Researcher: The target is a PUA domain-containing protein from Thermoprotei.

Target sequence: MQIKREKPSKFELIQLKSVIAYQFGKEAVESIFKSNNSIEVSRYSTGRIRTVYINGEEALYFNPKIGLFSLSMYGASLIFPSIPKETKRIAVITEVFENYTKKTLLAPAVAWSTNDIRDGDEVFIVNENGELLALGKALLCHEEIKKIKRGKVALIKRKR

Starting binder sequence: FSDPKLISKEEYEKIAKDGRILWEGPPNPKAKKPQVVQYIVSKKENAVLVVLENGEYYYMKYKN

Structure prediction before any mutation:
């Protein structure tokens, strides 16, 4: 059965913008909701938003357990250039990450992280120069990532 | 929207009285930091309140 895509209601637009503004910042909202972008949603059987489509492509997925969005790589491409450099980034040592096959990012692979990271956050996994490599979910906050020498720092959800 | 601004409980209660819940969900006891449990829109204020499980309240103003 195909999932129906519809334009969001006015109330749903406020919901989308509010969660995105809180989670990723106002610059992400501006990038996603440009006047030239076509915005559609699909819904769970309950009527709650499931997937946000931008110009016909899946961009954000709503997680009803935590009330936050996760991103597709396309969704990340839309917002990553526009958000501040100090937003939700974990940088990896380039040589270590190039052939990295594990599903979890381990502490020795981390070069730096931004100070805004909280446990459970959607994070941008970047190279040492800040270029986007992958998407992940933080398992630790910034202060913990900074101090940890061994162990898991993030789940790797999607690679470029 | 404006950047989130921390507000007092008293400010939150005044604004939330006439607000509408955009989303709500359970607390997350496994998280090391408090999670969002509600987003509330106030059309009177043109603002959204973000409610965290630890009792912090953030305010984000928006344009119509």
């Amino acid at each position: 059965m195909q999932i129906k895509r519809e334009k969001p209601s006015k109330f749903e637009l406020i919901q989308l913008k509010s969660v995105i503004a809180y989670q990723f910042g106002k610059e992400a909202v501006e990038s996603i909701f440009k006047s030239n972008n076509s915005i559609e949603v699909s819904r769970y059987s309950t009527g709650r938003i499931r997937t946000v489509y931008i110009n016909g492509e899946e961009a954000l997925y709503f997680n009803p357990k935590i009330g936050l969005f996760s991103l597709s790589m396309y969704g990340a491409s839309l917002i990553f250039p526009s958000i501040p450099k100090e937003t939700k980034r974990i940088a990896v040592i380039t040589e270590v990450f190039e052939n990295y096959t594990k599903k979890t990012l381990l502490a020795p692979a981390v070069a730096w992280s931004t100070n805004d990271i909280r446990d459970g956050d959607e994070v941008f996994i970047v190279n040492e120069n800040g270029e986007l490599l992958a998407l992940g979910k933080a398992l630790l906050c910034h202060e913990e990532i900074k101090k940890i020498k061994r162990g898991k720092v993030a789940l790797i959800k999607r690679k470029r | 929207f404006s950047d989130p601004k921390l507000i007092s409980k008293e400010e939150y209660e005044k604004i939330a009285k006439d607000g509408r819940i955009l989303w709500e969900g359970p607390p997350n006891p496994k998280a090391k930091k408090p999670q969002v449990v509600q987003y509330i829109v106030s059309k009177k204020e043109n603002a959204v309140l973000v409610v965290l499980e630890n009792g912090e309240y953030y305010y984000m103003k928006y344009k119509n």

Modeller: Every structure and change in binding here is a computed prediction, not a measurement.

Researcher: The first candidate is K32N+V48L. Binder K32 rests against target E144, and binder V48 against target S18. Keep or toss?

Modeller: Toss; predicted binding worsens, and no reliable pose emerges. Asparagine gives up a positive charge near a glutamate, and leucine may crowd the target helix. Either could be responsible.

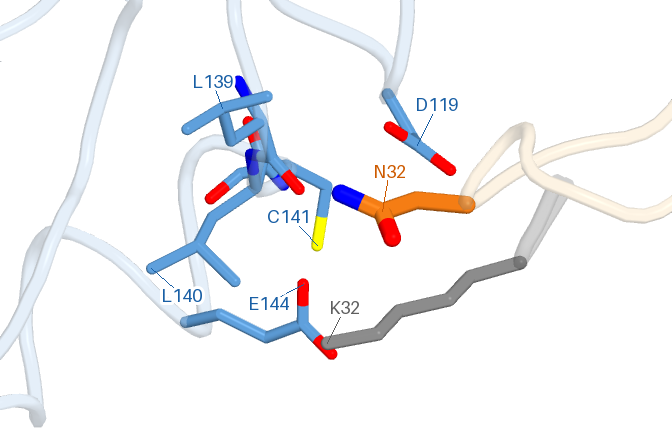
K32N laid onto the earlier pose near target D119 and E144, with the old side chain gray, the new one orange and target residues blue. Here and below, any dashes link polar atoms that lie close in one sampled model; the text counts only contacts that most of the models share.

Researcher: Is F1G+Q35R+M60S favourable? F1 lies against target K17, S18 and A21, Q35 grazes target D119, and M60 covers target S18, A21 and Y22.

Modeller: No, it is predicted to be unfavourable, with no dependable pose. Removing two large hydrophobic side chains plausibly uncovers the target helix, though Q35R may contribute.

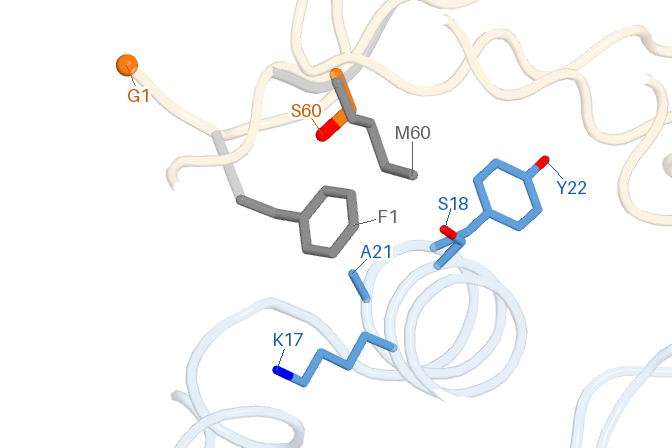
F1G and M60S laid onto the earlier pose beside target K17, S18, A21 and Y22.

Researcher: W23 sits against target F62, I66 and G67. Does W23F improve complementarity?

Modeller: No, modelled binding worsens and the placement becomes uncertain. Phenylalanine is still aromatic, so this patch probably needs tryptophan's broader ring or its hydrogen-bonding NH.

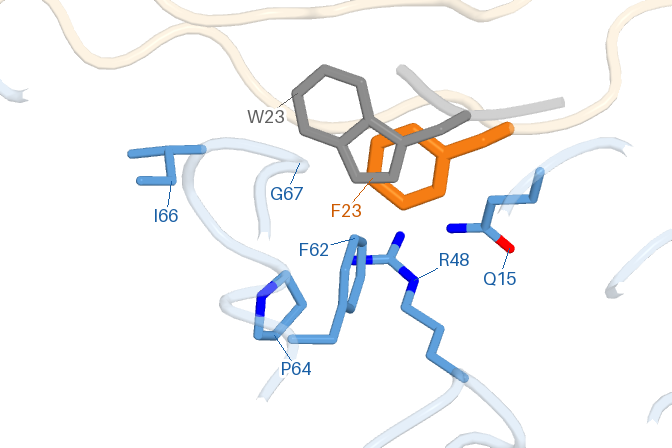
W23F near target F62, I66 and G67.

Researcher: L22 touches target F11, I14 and Q15, and makes a backbone hydrogen bond to Q15. Which way does L22N push binding?

Modeller: Downward, in the prediction, leaving no trustworthy pose. A small polar amide is probably poor cover for the hydrophobic target pair F11 and I14.

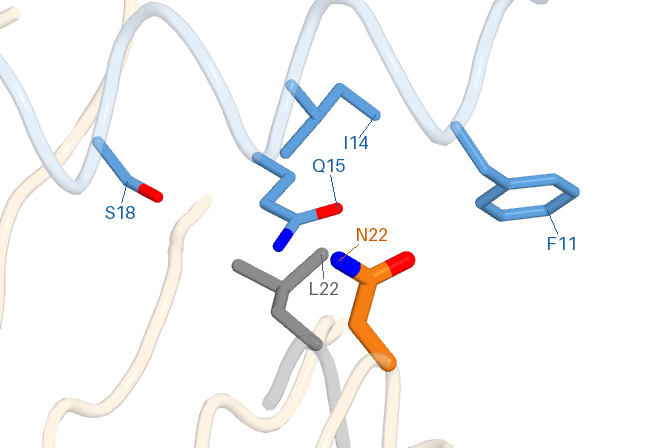
L22N beside target F11, I14 and Q15.

Researcher: D3 only brushes target K26, and E24 has no stable contact. Is D3N+E24Q stronger or weaker?

Modeller: Much stronger, as predicted, and it becomes the current lead. N3 packs against target K26 and hydrogen-bonds to its backbone, while Q24 makes a backbone hydrogen bond to target R48. Binder Y39 also reaches target G67, and binder Y58 meets target Y22. Amides can donate hydrogen bonds where carboxylates cannot, which may help at position 3, but the two mutations share the credit.

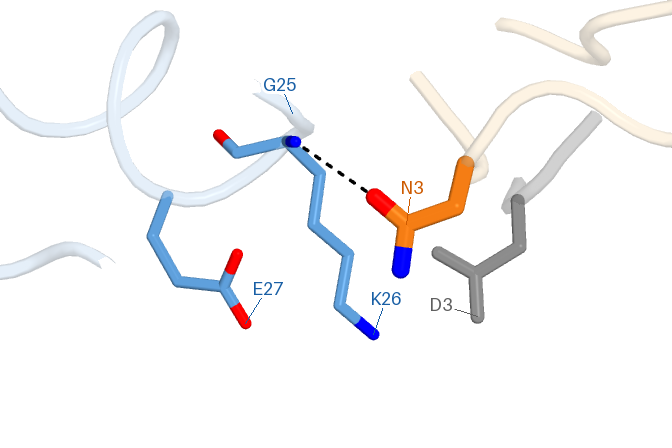
D3N beside target G25, K26 and E27.

Researcher: Summarise the consequence of N3D+V36I. N3 holds the backbone of target K26, and V36 touches target Y22.

Modeller: Predicted binding is greatly reduced, with no convincing pose. Restoring aspartate removes the side-chain donor, and isoleucine may be too bulky beside target Y22. Their effects cannot be separated.

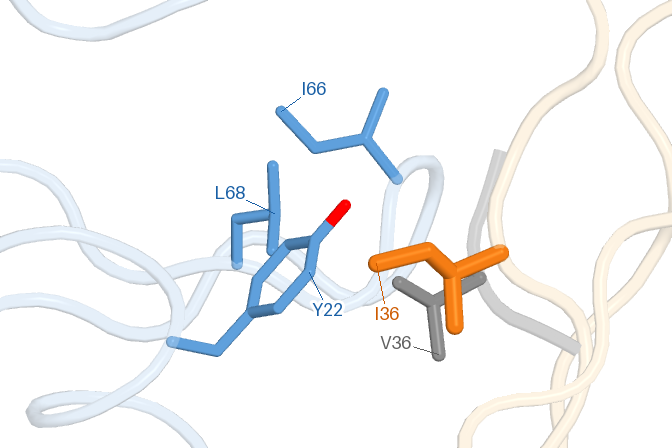
V36I near target Y22, I66 and L68.

Researcher: S2 skims target A21 and K26, while M60 lies across target S18, A21 and Y22. Keep or toss S2G+M60F?

Modeller: Toss; computed binding worsens sharply and the pose is unresolved. A rigid ring may not fit where flexible methionine does, or glycine may loosen the chain next to binder N3.

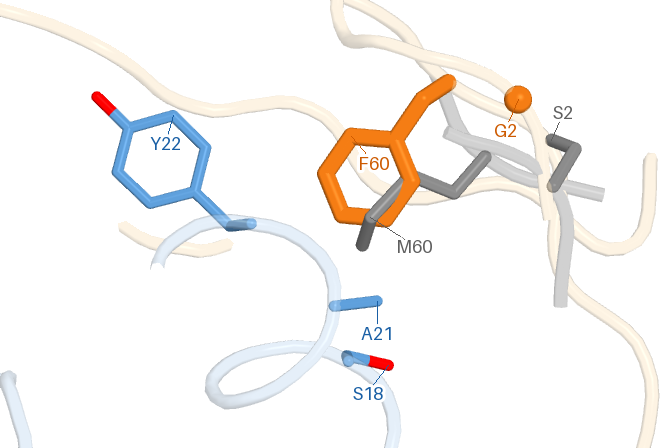
M60F and S2G with target S18, A21 and Y22.

Researcher: K33 hardly reaches target D119, and E56 forms a salt bridge with target R118. Is K33D+E56D a favourable change?

Modeller: No, the prediction is strongly unfavourable. D33 packs against target R118 and hydrogen-bonds to the target's D119 backbone, but D56 has no lasting contact, and binder Y58 leaves target Y22. Aspartate may be too short for the salt bridge, and D33 also brings negative charge toward an acidic target residue.

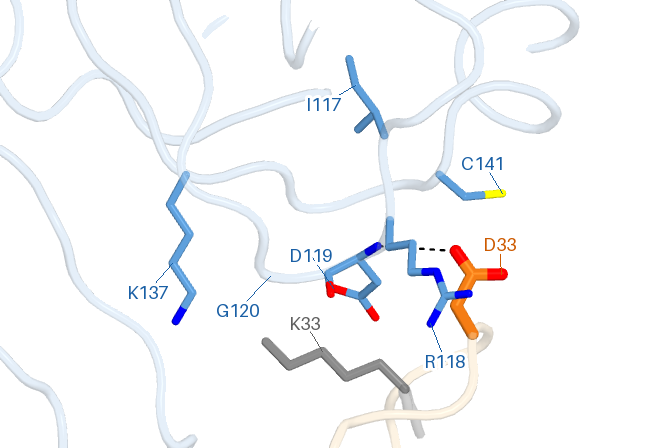
K33D near target R118, D119 and G120.

Researcher: A31 is a loop residue with no consistent target contact. Does A31L improve the fit?

Modeller: Yes, predicted binding improves, making this the current lead. L31 has no consistent contact either, although binder P26 now touches target K65. Leucine may shift the loop, but the contacts do not establish a cause.

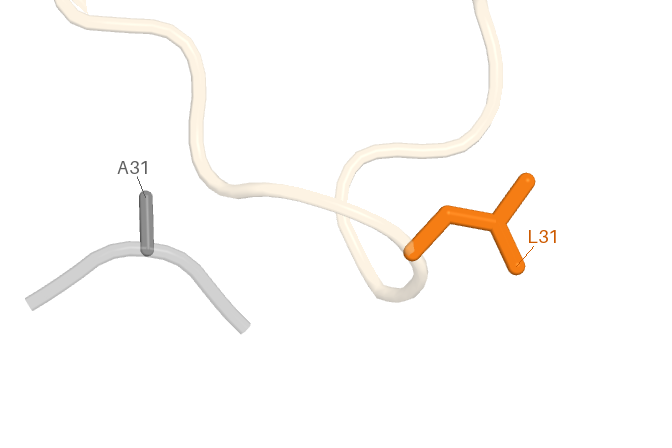
A31L with the old binder laid onto the new pose and no target residue close enough to draw.

Researcher: In which direction does K14R+G25A+K33P move binding? Neither lysine now holds a contact, and G25 just grazes target P64.

Modeller: Upward, by prediction, so all three mutations enter the current lead. P33 nestles against target L68, R118, G120 and D121. R14 stays off the interface, and A25 brushes target P64 and K65. Binder L31 now meets target K65 and I66, and binder W23 gains target Q15, though the binder's P26 and Y39 lose contacts. Proline may stiffen the loop while supplying a compact nonpolar surface, but this candidate does not isolate it.

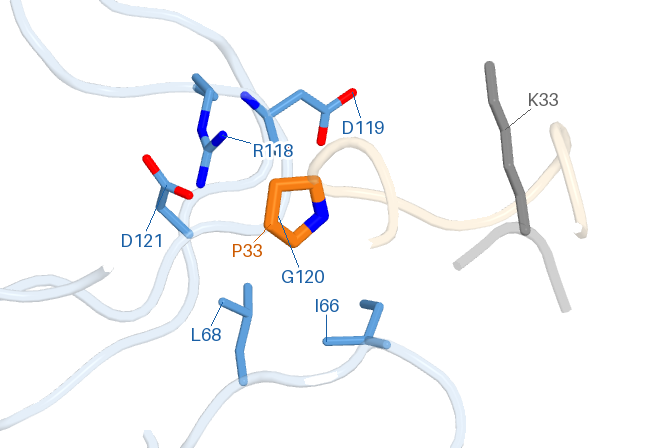
K33P with the old binder laid onto the new pose, near target L68, R118, G120 and D121.

Researcher: Neither E10, in the helix, nor V37, in a strand, steadily touches the target. Is E10K+V37I stronger or weaker?

Modeller: Weaker, in the model. Neither replacement engages the target, so contacts do not explain it. Altered charge or packing within the binder is possible.

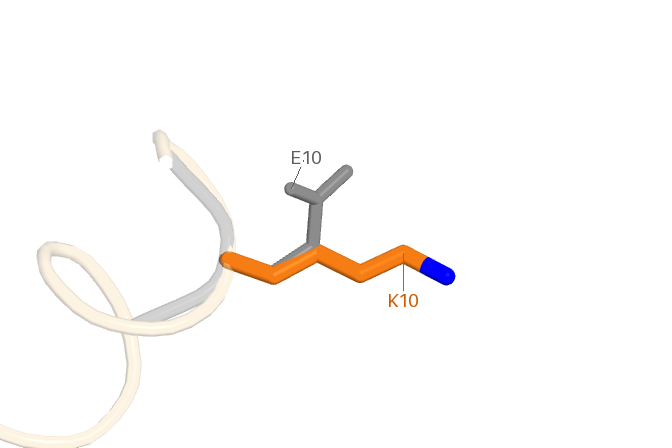
E10K, with no target residue near enough to draw.

Researcher: What is the consequence of N3H, given that N3 packs against target K26 and bonds to its backbone?

Modeller: Reduced predicted binding. H3 keeps neither interaction, binder P34 loses target R118, and binder L52 loses target Y22. Histidine can donate a hydrogen bond, but its ring probably has the wrong geometry here.

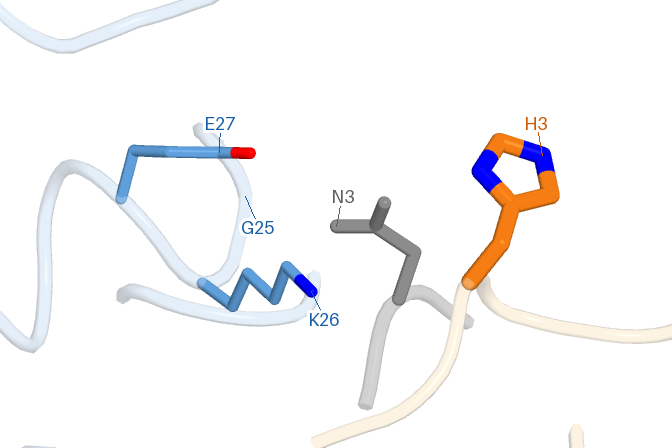
N3H beside target G25, K26 and E27.

Researcher: L22 covers target F11, I14 and Q15. Y39 touches target S18 and V19 and hydrogen-bonds to the target's G67 backbone. M60 meets target S18, A21 and Y22. Keep or toss L22Q+Y39F+M60L?

Modeller: Toss; binding is expected to worsen. Q22 gains a hydrogen bond to target S18 but leaves target I14. F39 packs against target V19, Y22 and L68 without the hydrogen bond, and L60 keeps only target A21 and Y22. Losing hydrophobic cover and the tyrosine hydroxyl may outweigh the new contacts.

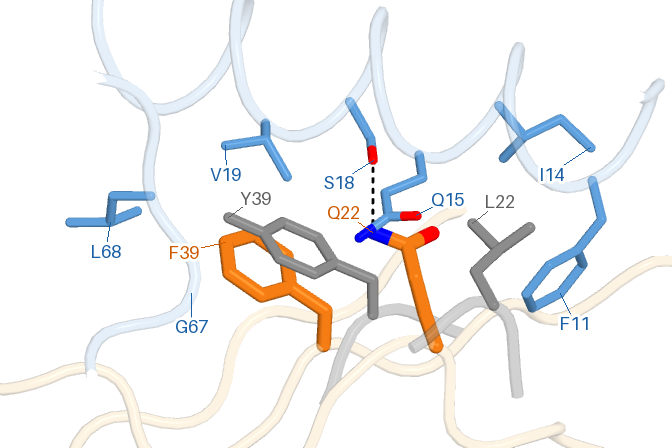
L22Q and Y39F with target F11, I14, S18, V19 and G67.

Researcher: Would N3Q+Q24E+L52T be favourable? N3 grips target K26, Q24 makes its backbone bond to target R48, and L52 leans on target Y22.

Modeller: No, it is modelled as unfavourable. Q3 keeps the hydrogen bond but not the packing, E24 loses its contact, and T52 scarcely reaches target Y22. Binder P33 also slips off target L68 and R118. Several small losses may be adding up.

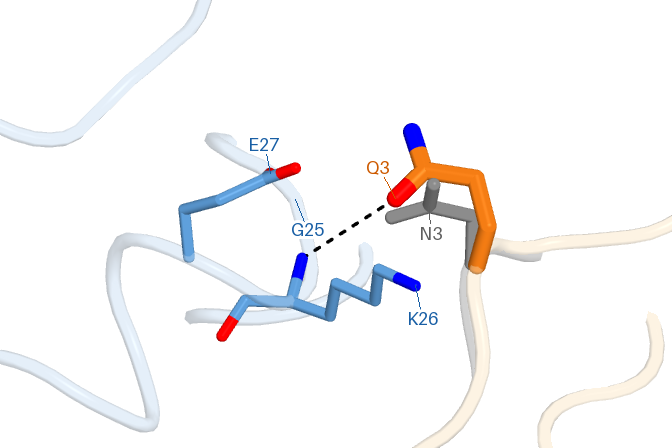
N3Q near target G25, K26 and E27.

Researcher: Does N3W+I21M improve complementarity? N3 has its bond to target K26, and I21 lightly touches target F11.

Modeller: No, predicted binding worsens. W3 lies against target G25 and P84 instead, while M21 remains marginal. The binder's E56 and Y58 gain polar contacts with target R118, but its P33 loses that residue. The added bulk probably cannot replace asparagine's fit, though I21M may also matter.

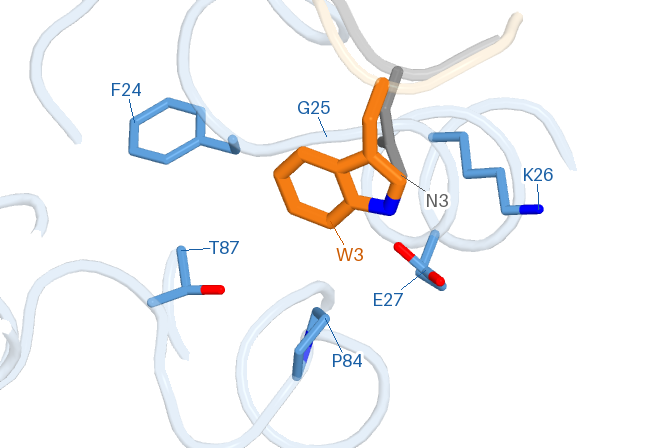
N3W near target G25, K26 and P84.

Researcher: P33 sits against target L68, R118, G120 and D121, V41 against target I14, and V50 against target Y22. Where does P33K+V41A+V50I send binding?

Modeller: Steeply downward in the prediction, and no credible pose remains. Lysine may loosen the loop, alanine may leave a gap, and isoleucine may crowd its neighbours. No single mutation can be blamed.

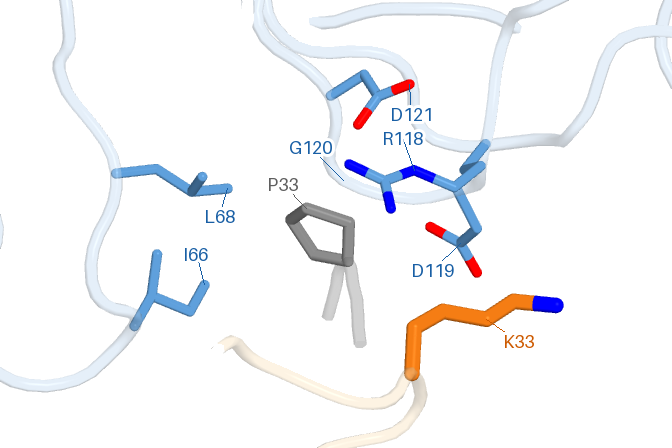
P33K laid onto the earlier pose near target L68, R118, G120 and D121.

Researcher: M60 spans target S18, A21 and Y22. With M60L alone, is binding stronger or weaker?

Modeller: Neither; it is predicted to be about equal, and the current lead keeps methionine. L60 touches the same residues, although binder Y39 loses target S18. A similarly sized aliphatic side chain seems sufficient, which points to L22Q or Y39F in the earlier triple mutation.

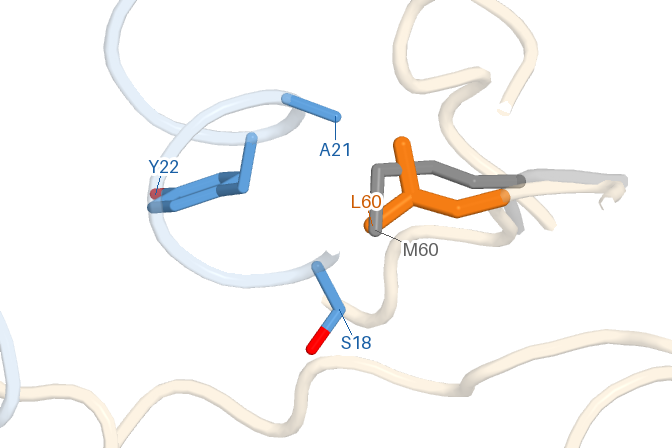
M60L beside target S18, A21 and Y22.

Researcher: Summarise the effect of P33T, replacing the proline that contacts target L68, R118, G120 and D121.

Modeller: Greatly reduced binding, as computed. T33 touches target R118 and hydrogen-bonds to target D119 but leaves the other three residues. Binder L31 loses target K65, and binder W23 trades target Q15 and R48 for P64 and I66. Proline's shape and rigidity appear to matter more than the extra hydrogen bonds.

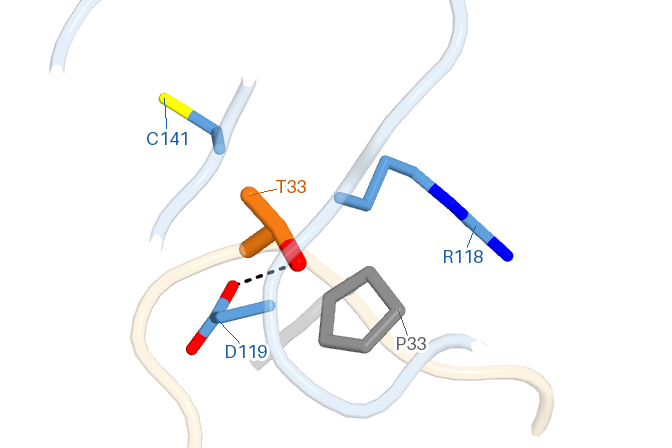
P33T with the old binder laid onto the new pose, beside target R118, D119 and C141.

Researcher: Which design is best overall?

Modeller: The one carrying D3N+K14R+E24Q+G25A+A31L+K33P. Its predicted binding is far better than the starting binder's, and its modelled interface is confident.

Final binder sequence: FSNPKLISKEEYERIAKDGRILWQAPPNPKLKPPQVVQYIVSKKENAVLVVLENGEYYYMKYKN

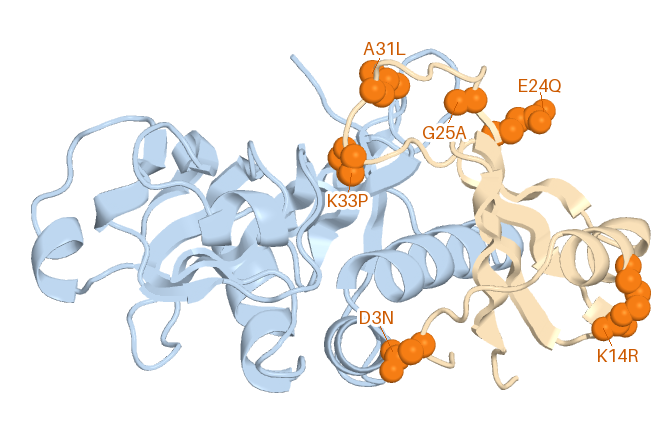
The whole final complex, with the target pale blue, the binder pale orange and side chains that differ from the start as orange spheres.

Researcher: What does this target want from a binder?

Modeller: The predictions favour hydrophobic cover along the target helix from F11 to Y22, supplied by the binder's F1, L22, V41, V48, V50, L52 and methionine or leucine at 60. They favour tryptophan at binder position 23 against target F62 and P64, asparagine at 3 for the target's K26 backbone, leucine at 31, and proline at 33 against target L68 and the R118 to D121 stretch. Binder Q24 and Y39 add hydrogen bonds to target R48 and G67, though their evidence comes from combined mutations.

They argue against polar replacements for binder L22, a smaller ring at 23, and trading the close fit of N3 or P33 for bulk or extra hydrogen bonds. Enlarging the binder's interface valines also warrants caution, although those mutations never appear alone.